Designing a minibinder against a Planctomycetia sigma-70 region 2 protein

This site poses a problem of mixed chemistry: a binder has to cover a largely helical surface where leucines and tyrosines lie among arginines and small polar residues, burying the greasy parts without stranding the polar ones. The target is an RNA polymerase sigma-70 region 2 domain-containing protein from Planctomycetia. All structures and binding effects here are a prediction model's plausible guesses, not measurements.

Target sequence: MPKTPGSLLDRLREQPNPHDWQQFVKLFSPILFRWVRRFGVAENDVEDVLQELFILLFKRLASFVVDPNKSFHAWLWTVTRNFVYDWQERTRPPLPAEFLEQLAAPDEVSAEESREFARILVERGLAIIQNDFQPNTWAVFLAVAIEKRSGAEVARQYHMTANAVYLTYSRVLYRLRTELTGFWE

Starting binder: LKELIEQGKQIENSPNPKADFDDFMRDVIDYNEEHPDDDDDDDEEFLELLEELISLFSRLWMILYLGISN

The two are predicted to dock like this:
């Protein structure tokens, strides 16, 4: 009896492995790069900070528990913000408190940041799962999802039924949702 | 097919929209898998209903996972 593939988060928590970690790093690097820069880390230091941050995240992901009142996004934001503040205290002279308050990142994620997080998560998540699909299957998905073409038009081009085109579309979106389970909150 | 569409219309206002949408996505995929080669079905009403179902699927997916709402 075949088992349904687990989400990336579930696999990292239960059976961590280098491939899934590489996918996690690819998924979150663009987001964390932007956040670390926003928190005041100079561009020349960002790669070192990200490397240390991913090491921390590797240790902390196994213990991450979904809280109905807290999301993975909010947790990641908080862990990143606190890590950067601690890193800055270790590596830079203290700044005046007034100046630090002007640079301090918000304690909570804004609505704009939540939308940007979701958009990047989808974009990067599609790149991660793309390799699980045949090239023609992926082309059909893109034709419907990105080019907004009707199932009938795409079906004619690829010599499929409209139902088969929409099966492809639905499966890719479901696979994306499944892969990223736990990260959407 | 019409039943699936009605199921989907109720999700946005349900007590747990993400859980209901997860069930909906599985039901849509199960329906499509039962008809993987409906290649000779040129029924215009069937195509219109299928398009409505997928449009609803897409809209709910974007609302619930991208936070894009009208």
């Amino acid at each position: 009896m075949p088992k349904t593939p687990g989400s990336l988060l579930d696999r990292l928590r239960e059976q961590p492995n280098p491939h899934d970690w590489q996918q996690f790093v690819k998924l979150f690097s663009p987001i964390l790069f932007r956040w670390v820069r926003r928190f005041g880390v100079a561009e020349n230091d960002v790669e070192d900070v990200l490397q240390e941050l991913f090491i921390l995240l590797f240790k902390r992901l196994a213990s991450f528990v979904v809280d109905p009142n807290k999301s993975f996004h909010a947790w990641l934001w908080t862990v990143t913000r606190n890590f950067v503040y601690d890193w800055q205290e270790r590596t830079r002279p203290p700044l005046p408190a007034e100046f630090l308050e002007q640079l301090a990142a918000p304690d909570e994620v804004s609505a704009e940041e939540s939308r940007e997080f979701a958009r990047i998560l989808v974009e990067r998540g599609l790149a991660i799962i793309q390799n699980d699909f045949q090239p023609n299957t992926w082309a059909v998905f893109l034709a419907v999802a990105i080019e907004k073409r009707s199932g009938a038009e795409v079906a004619r081009q690829y010599h499929m039924t409209a139902n088969a085109v929409y099966l492809t579309y639905s499966r890719v979106l479901y696979r994306l949702r499944t892969e990223l389970t736990g990260f959407w909150e | 097919l019409k039943e699936l569409i009605e199921q989907g219309k109720q999700i946005e206002n349900s007590p747990n929209p993400k859980a209901d949408f997860d069930d909906f996505m599985r039901d849509v995929i199960d329906y499509n898998e039962e008809h993987p080669d409906d290649d000779d079905d040129d029924d215009e009403e069937f195509l219109e209903l299928l398009e409505e179902l997928i449009s609803l699927f897409s809209r709910l997916w974007m609302i619930l996972y991208l936070g894009i709402s009208n």

The binder has 70 residues, so every residue numbered above 100 is the target's. It docks through its second and third helices and the loop between them. Each variant is made from, and compared with, the best design so far.

The first variant combines p.Ile29Val, p.Tyr31Phe, p.Asp39Gln and p.Leu50Ile, and predicted binding is reduced. In helix 2, the shorter Val29 keeps Ser170 and Arg171 but no longer reaches Tyr174. In helix 3, Ile50 keeps Tyr166 but loses Ala162 and Asn163. Loop residue 39 leaves Thr161, and position 31 has no steady contact either way. Thinner packing is a likely cause, though no single mutation can be blamed.

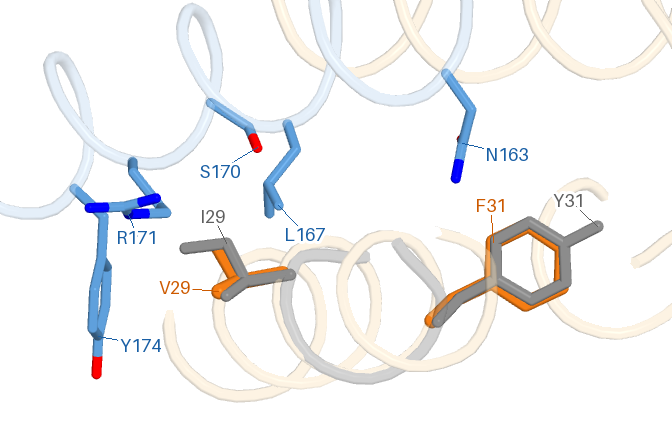
Mutations p.Ile29Val and p.Tyr31Phe near target Ser170, Arg171 and Tyr174, with old side chains gray, new ones orange and target residues blue. The close-ups each come from a single predicted structure, whose polar contacts are dashed; some don't hold up in repeat predictions, and the text doesn't count them.

Next, p.Ile29Phe, p.Pro36Tyr, p.Ile54Arg and p.Tyr65Trp together give a predicted loss. The model cannot place this binder reliably, so its contacts are unknown. Ile29 and Ile54 originally lie against target tyrosines, and Tyr65 hydrogen-bonds to Arg177; added bulk or charge may disturb those fits.

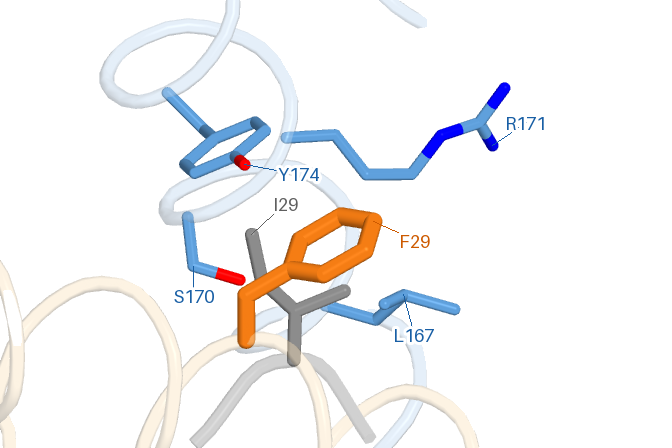
Mutation p.Ile29Phe with target Leu167, Ser170, Arg171 and Tyr174.

On its own, p.Val28Leu is computed to be strongly unfavorable. Val28, in helix 2, only grazes Ser170, yet with leucine there is no trustworthy docked structure. That faint contact does not explain so large an effect.

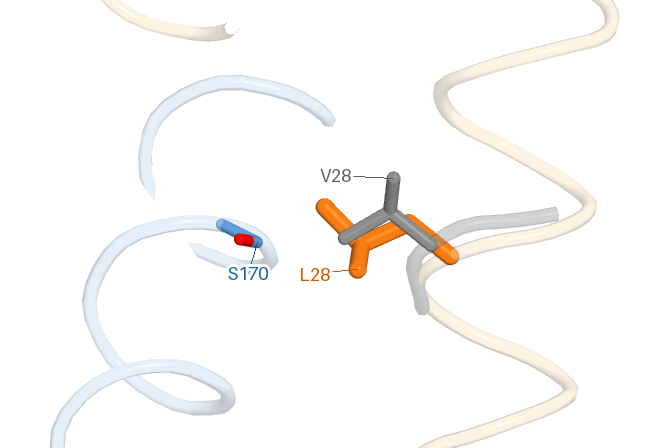
Mutation p.Val28Leu beside target Ser170.

With p.Glu33Tyr, p.Asp37Glu, p.Asp39Ser and p.Ser58Thr, predicted binding is essentially unchanged. Tyr33 gives up the glutamate's salt bridge to Arg171, while Ser39 gains a hydrogen bond to the Asn163 backbone. Thr58 preserves the hydrogen bond to Tyr169, and residue 37 still has no steady partner. Gains and losses may cancel, and the starting design stays.

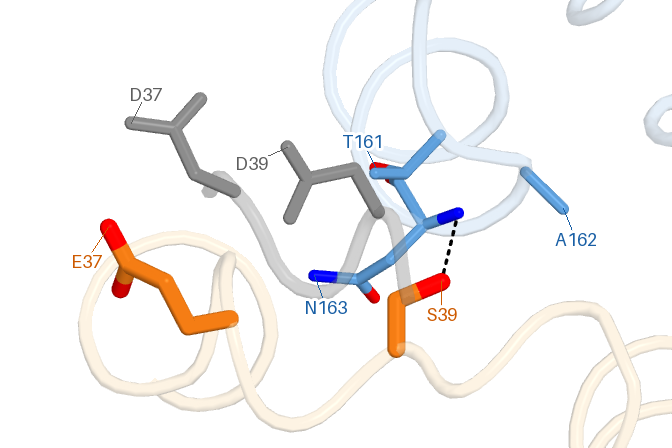
Mutations p.Asp39Ser and p.Asp37Glu near target Thr161, Ala162 and Asn163, with the old binder overlaid on the new pose.

Shortening a helix 3 acid with p.Glu51Asp makes no appreciable difference to predicted binding. Either carboxylate hydrogen-bonds to Tyr166, and both side chains rest against it. Glu51 is retained.

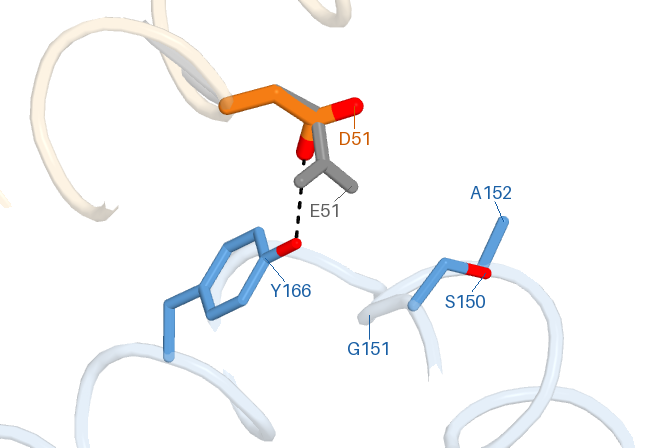
Mutation p.Glu51Asp near target Gly151 and Tyr166.

The mutation p.Val28Phe is predicted to destabilize the complex. The ring makes fuller contact with Ser170, but Phe57 loses that same residue, Glu33 comes off Leu167, and Ser58 packs less against Tyr169. Both replacements suggest that enlarging Val28 disturbs its surroundings, although size cannot explain why leucine fares worse.

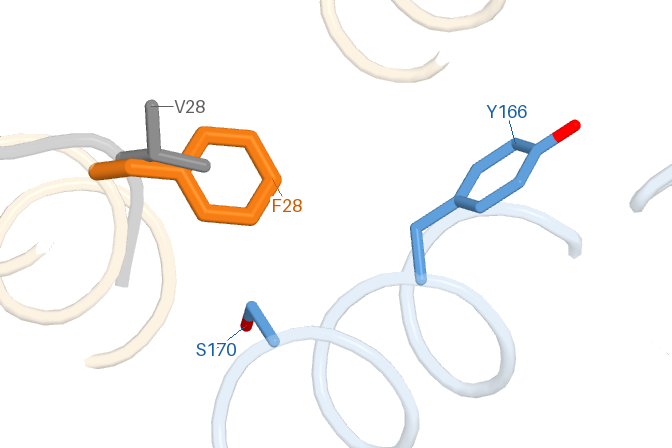
Mutation p.Val28Phe with target Tyr166 and Ser170.

In helix 3, p.Ile54Met brings a predicted gain. Methionine lies against Tyr166 and Tyr169, just as isoleucine does, and nearby Phe57 now reaches Tyr169 too. A flexible, unbranched chain plausibly settles better against these rings and lets its neighbor approach. This becomes the best design so far.

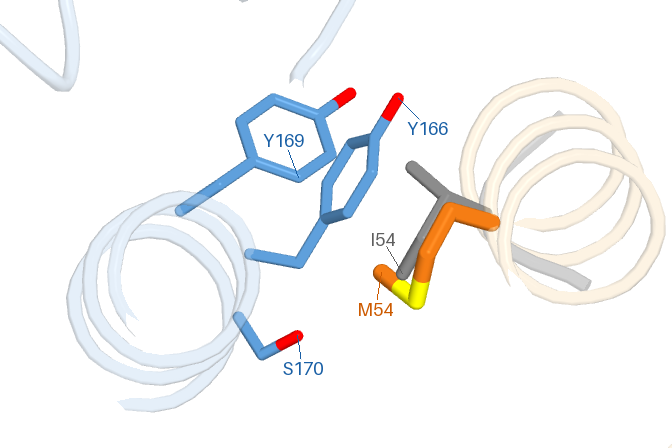
Mutation p.Ile54Met with target Tyr166, Tyr169 and Ser170.

Pairing p.Asp37Gly with p.Phe46Tyr is computed to be favorable. Phe46, in helix 3, has no steady target contact, whereas Tyr46 meets Asn163 and hydrogen-bonds to it. Asn32 trades its backbone hydrogen bond with Asn163 for a side-chain one and also reaches Tyr166. Loop residue 37 remains peripheral. The new polar network may be responsible, but this variant cannot separate the mutations. Both are carried forward.

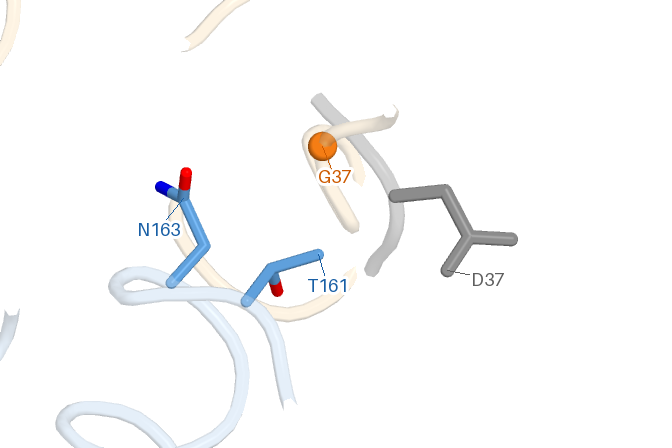
Mutation p.Asp37Gly near target Thr161 and Asn163.

Combining p.Leu47Trp, p.Leu50Met, p.Glu51Asp and p.Leu66Phe produces a large predicted loss. Trp47 gains contact with Ala162, but Met50, like Ile50 earlier, loses Ala162 and Asn163. Asp51 keeps its hydrogen bond to Tyr166 but lacks the one Glu51 now makes to the Gly151 backbone. Phe66 holds Val122 while exchanging Ala118 for Arg119, and Trp61 loses its hydrogen bond to the Leu173 backbone. Helix 3 may sit less well along its whole length.

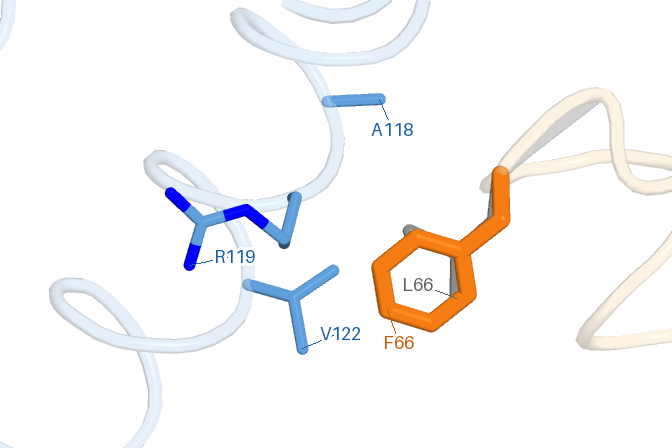
Mutation p.Leu66Phe with target Ala118, Arg119 and Val122.

The pair p.Lys18Arg and p.Asp38Glu is computed to be neutral and is not adopted. Both conserve charge at the interface rim, where residue 18 only brushes Trp184 and Glu185, and residue 38 Thr161, before and after.

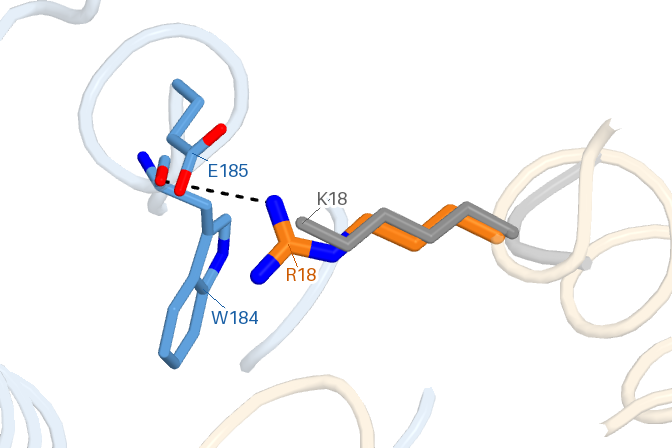
Mutation p.Lys18Arg near target Trp184 and Glu185.

Predicted binding is sharply reduced by p.Pro36Val, p.Leu50Pro, p.Phe57Tyr and p.Tyr65Asp. No dependable pose emerges. Proline at 50 could break helix 3, aspartate removes the ring lying against Arg177 and Trp184, and Tyr57 adds a hydroxyl where phenylalanine meets Leu173. Val36 may also reshape the loop that hydrogen-bonds to Thr161. Any of these could contribute.

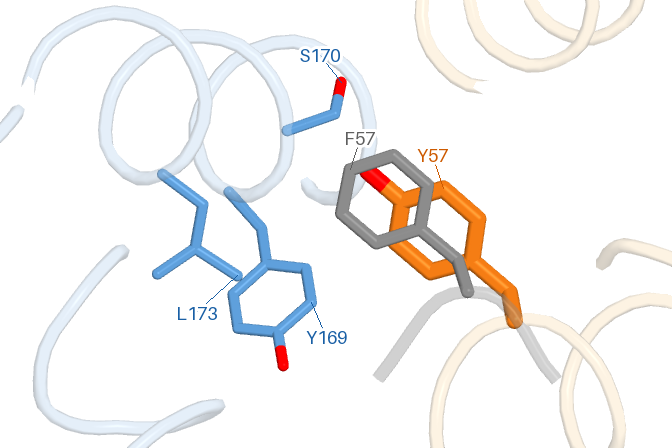
Mutation p.Phe57Tyr with target Tyr169, Ser170 and Leu173, the variant overlaid on the earlier design's pose.

A variant with p.Arg26Ile and p.Ser58Glu leaves predicted binding about level. In helix 2, Ile26 still covers Tyr174 but cannot hydrogen-bond to it as arginine does. Glu58 gives up the hydrogen bond to Tyr169, leans on that ring and forms a salt bridge with Lys148. These trades seem to balance, and neither is kept here.

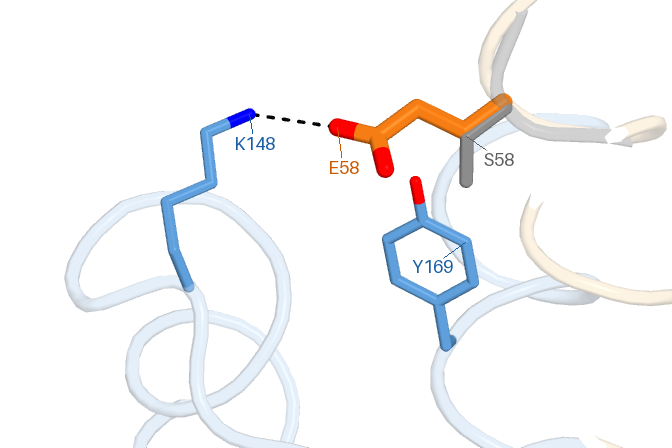
Mutation p.Ser58Glu with target Lys148 and Tyr169.

Taken together, p.Arg26Ile, p.Gly37Asp, p.Leu47Met and p.Trp61Phe yield no clear predicted change. Phe61 keeps only its packing with Leu173, losing Val122, Leu176, Trp184 and the indole's hydrogen bond. Meanwhile Ile26 stays on Tyr174, Asp37 meets Thr161, Met47 meets Ala162 and Met25 reaches Leu173. These additions may offset the smaller ring. The best design so far stands.

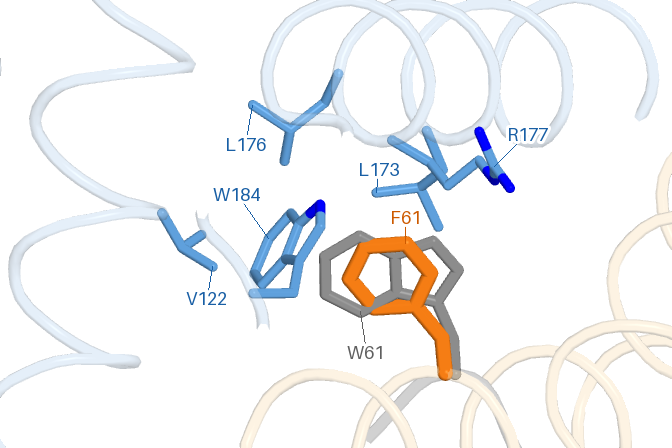
Mutation p.Trp61Phe with target Val122, Leu173, Leu176, Arg177 and Trp184.

With p.Lys18Arg, p.Arg26Ile, p.Tyr31Trp and p.Met62Ala, predicted binding is improved. Ile26 again covers Tyr174, residues 18 and 31 remain marginal, and residue 62 has no steady contact in either form. Elsewhere, Met25 shifts from Arg177 to Leu173, Trp61 picks up Arg177, and Glu51 loses its bond to Gly151. The contacts offer no clear explanation, especially as the mutations at 18 and 26 also appear in neutral variants. All four are carried forward.

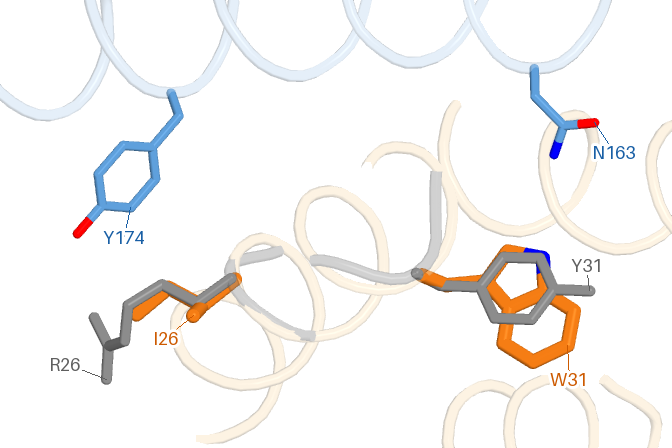
Mutations p.Arg26Ile and p.Tyr31Trp with target Asn163 and Tyr174.

The reversion p.Tyr46Phe results in a predicted loss. Without the hydroxyl, residue 46 has no hydrogen bond to Asn163 and no steady contact at all. Asn32 also returns to its backbone hydrogen bond and leaves Tyr166. This isolated change supports the inference that the hydroxyl organizes the polar contacts around Asn163, so Tyr46 stays.

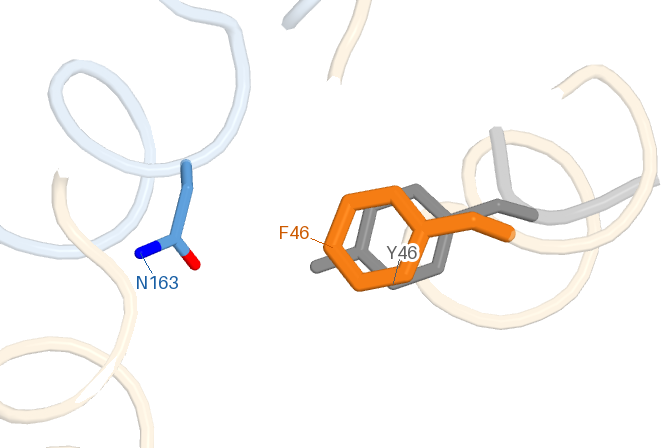
Mutation p.Tyr46Phe beside target Asn163.

The best design overall carries p.Lys18Arg, p.Arg26Ile, p.Tyr31Trp, p.Asp37Gly, p.Phe46Tyr, p.Ile54Met and p.Met62Ala. Its modelled interface is confident, and its predicted binding is far better than the starting design's.

Final binder: LKELIEQGKQIENSPNPRADFDDFMIDVIDWNEEHPGDDDDDDEEYLELLEELMSLFSRLWAILYLGISN

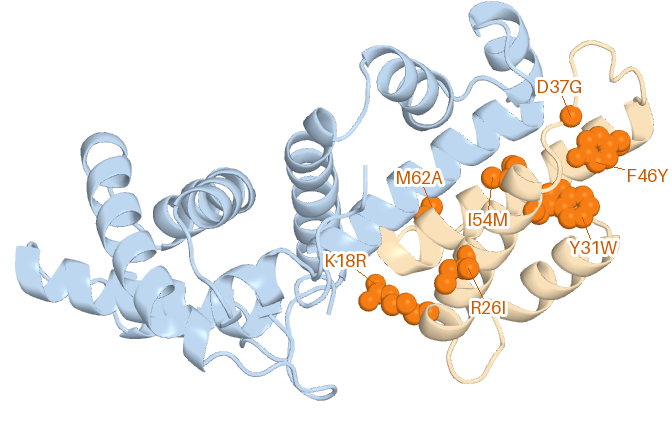
The whole final complex, with the target pale blue, the binder pale orange and side chains that differ from the start as orange spheres.

The predictions favor a binder that lays hydrophobic side chains along the target helix from Ala162 to Arg177 and pairs with its polar groups. The clearest preferences are flexible Met54 against Tyr166 and Tyr169, and the Tyr46 hydroxyl joining Asn32 at Asn163. Ile29 against Tyr174, Leu50 over Ala162, Asn163 and Tyr166, and aromatic rings at 57, 61 and 65 toward Tyr169, Leu173 and Trp184 also carry the interface, though they are tested only in combinations. Acids at 22 and 33 complement Arg177 and Arg171, the latter apparently replaceable, and positions 26, 51 and 58 allow some latitude. The predictions argue against enlarging Val28, removing the hydroxyl at 46 and, more tentatively, replacing Leu50 or putting charge into the hydrophobic contacts at 54 and 65.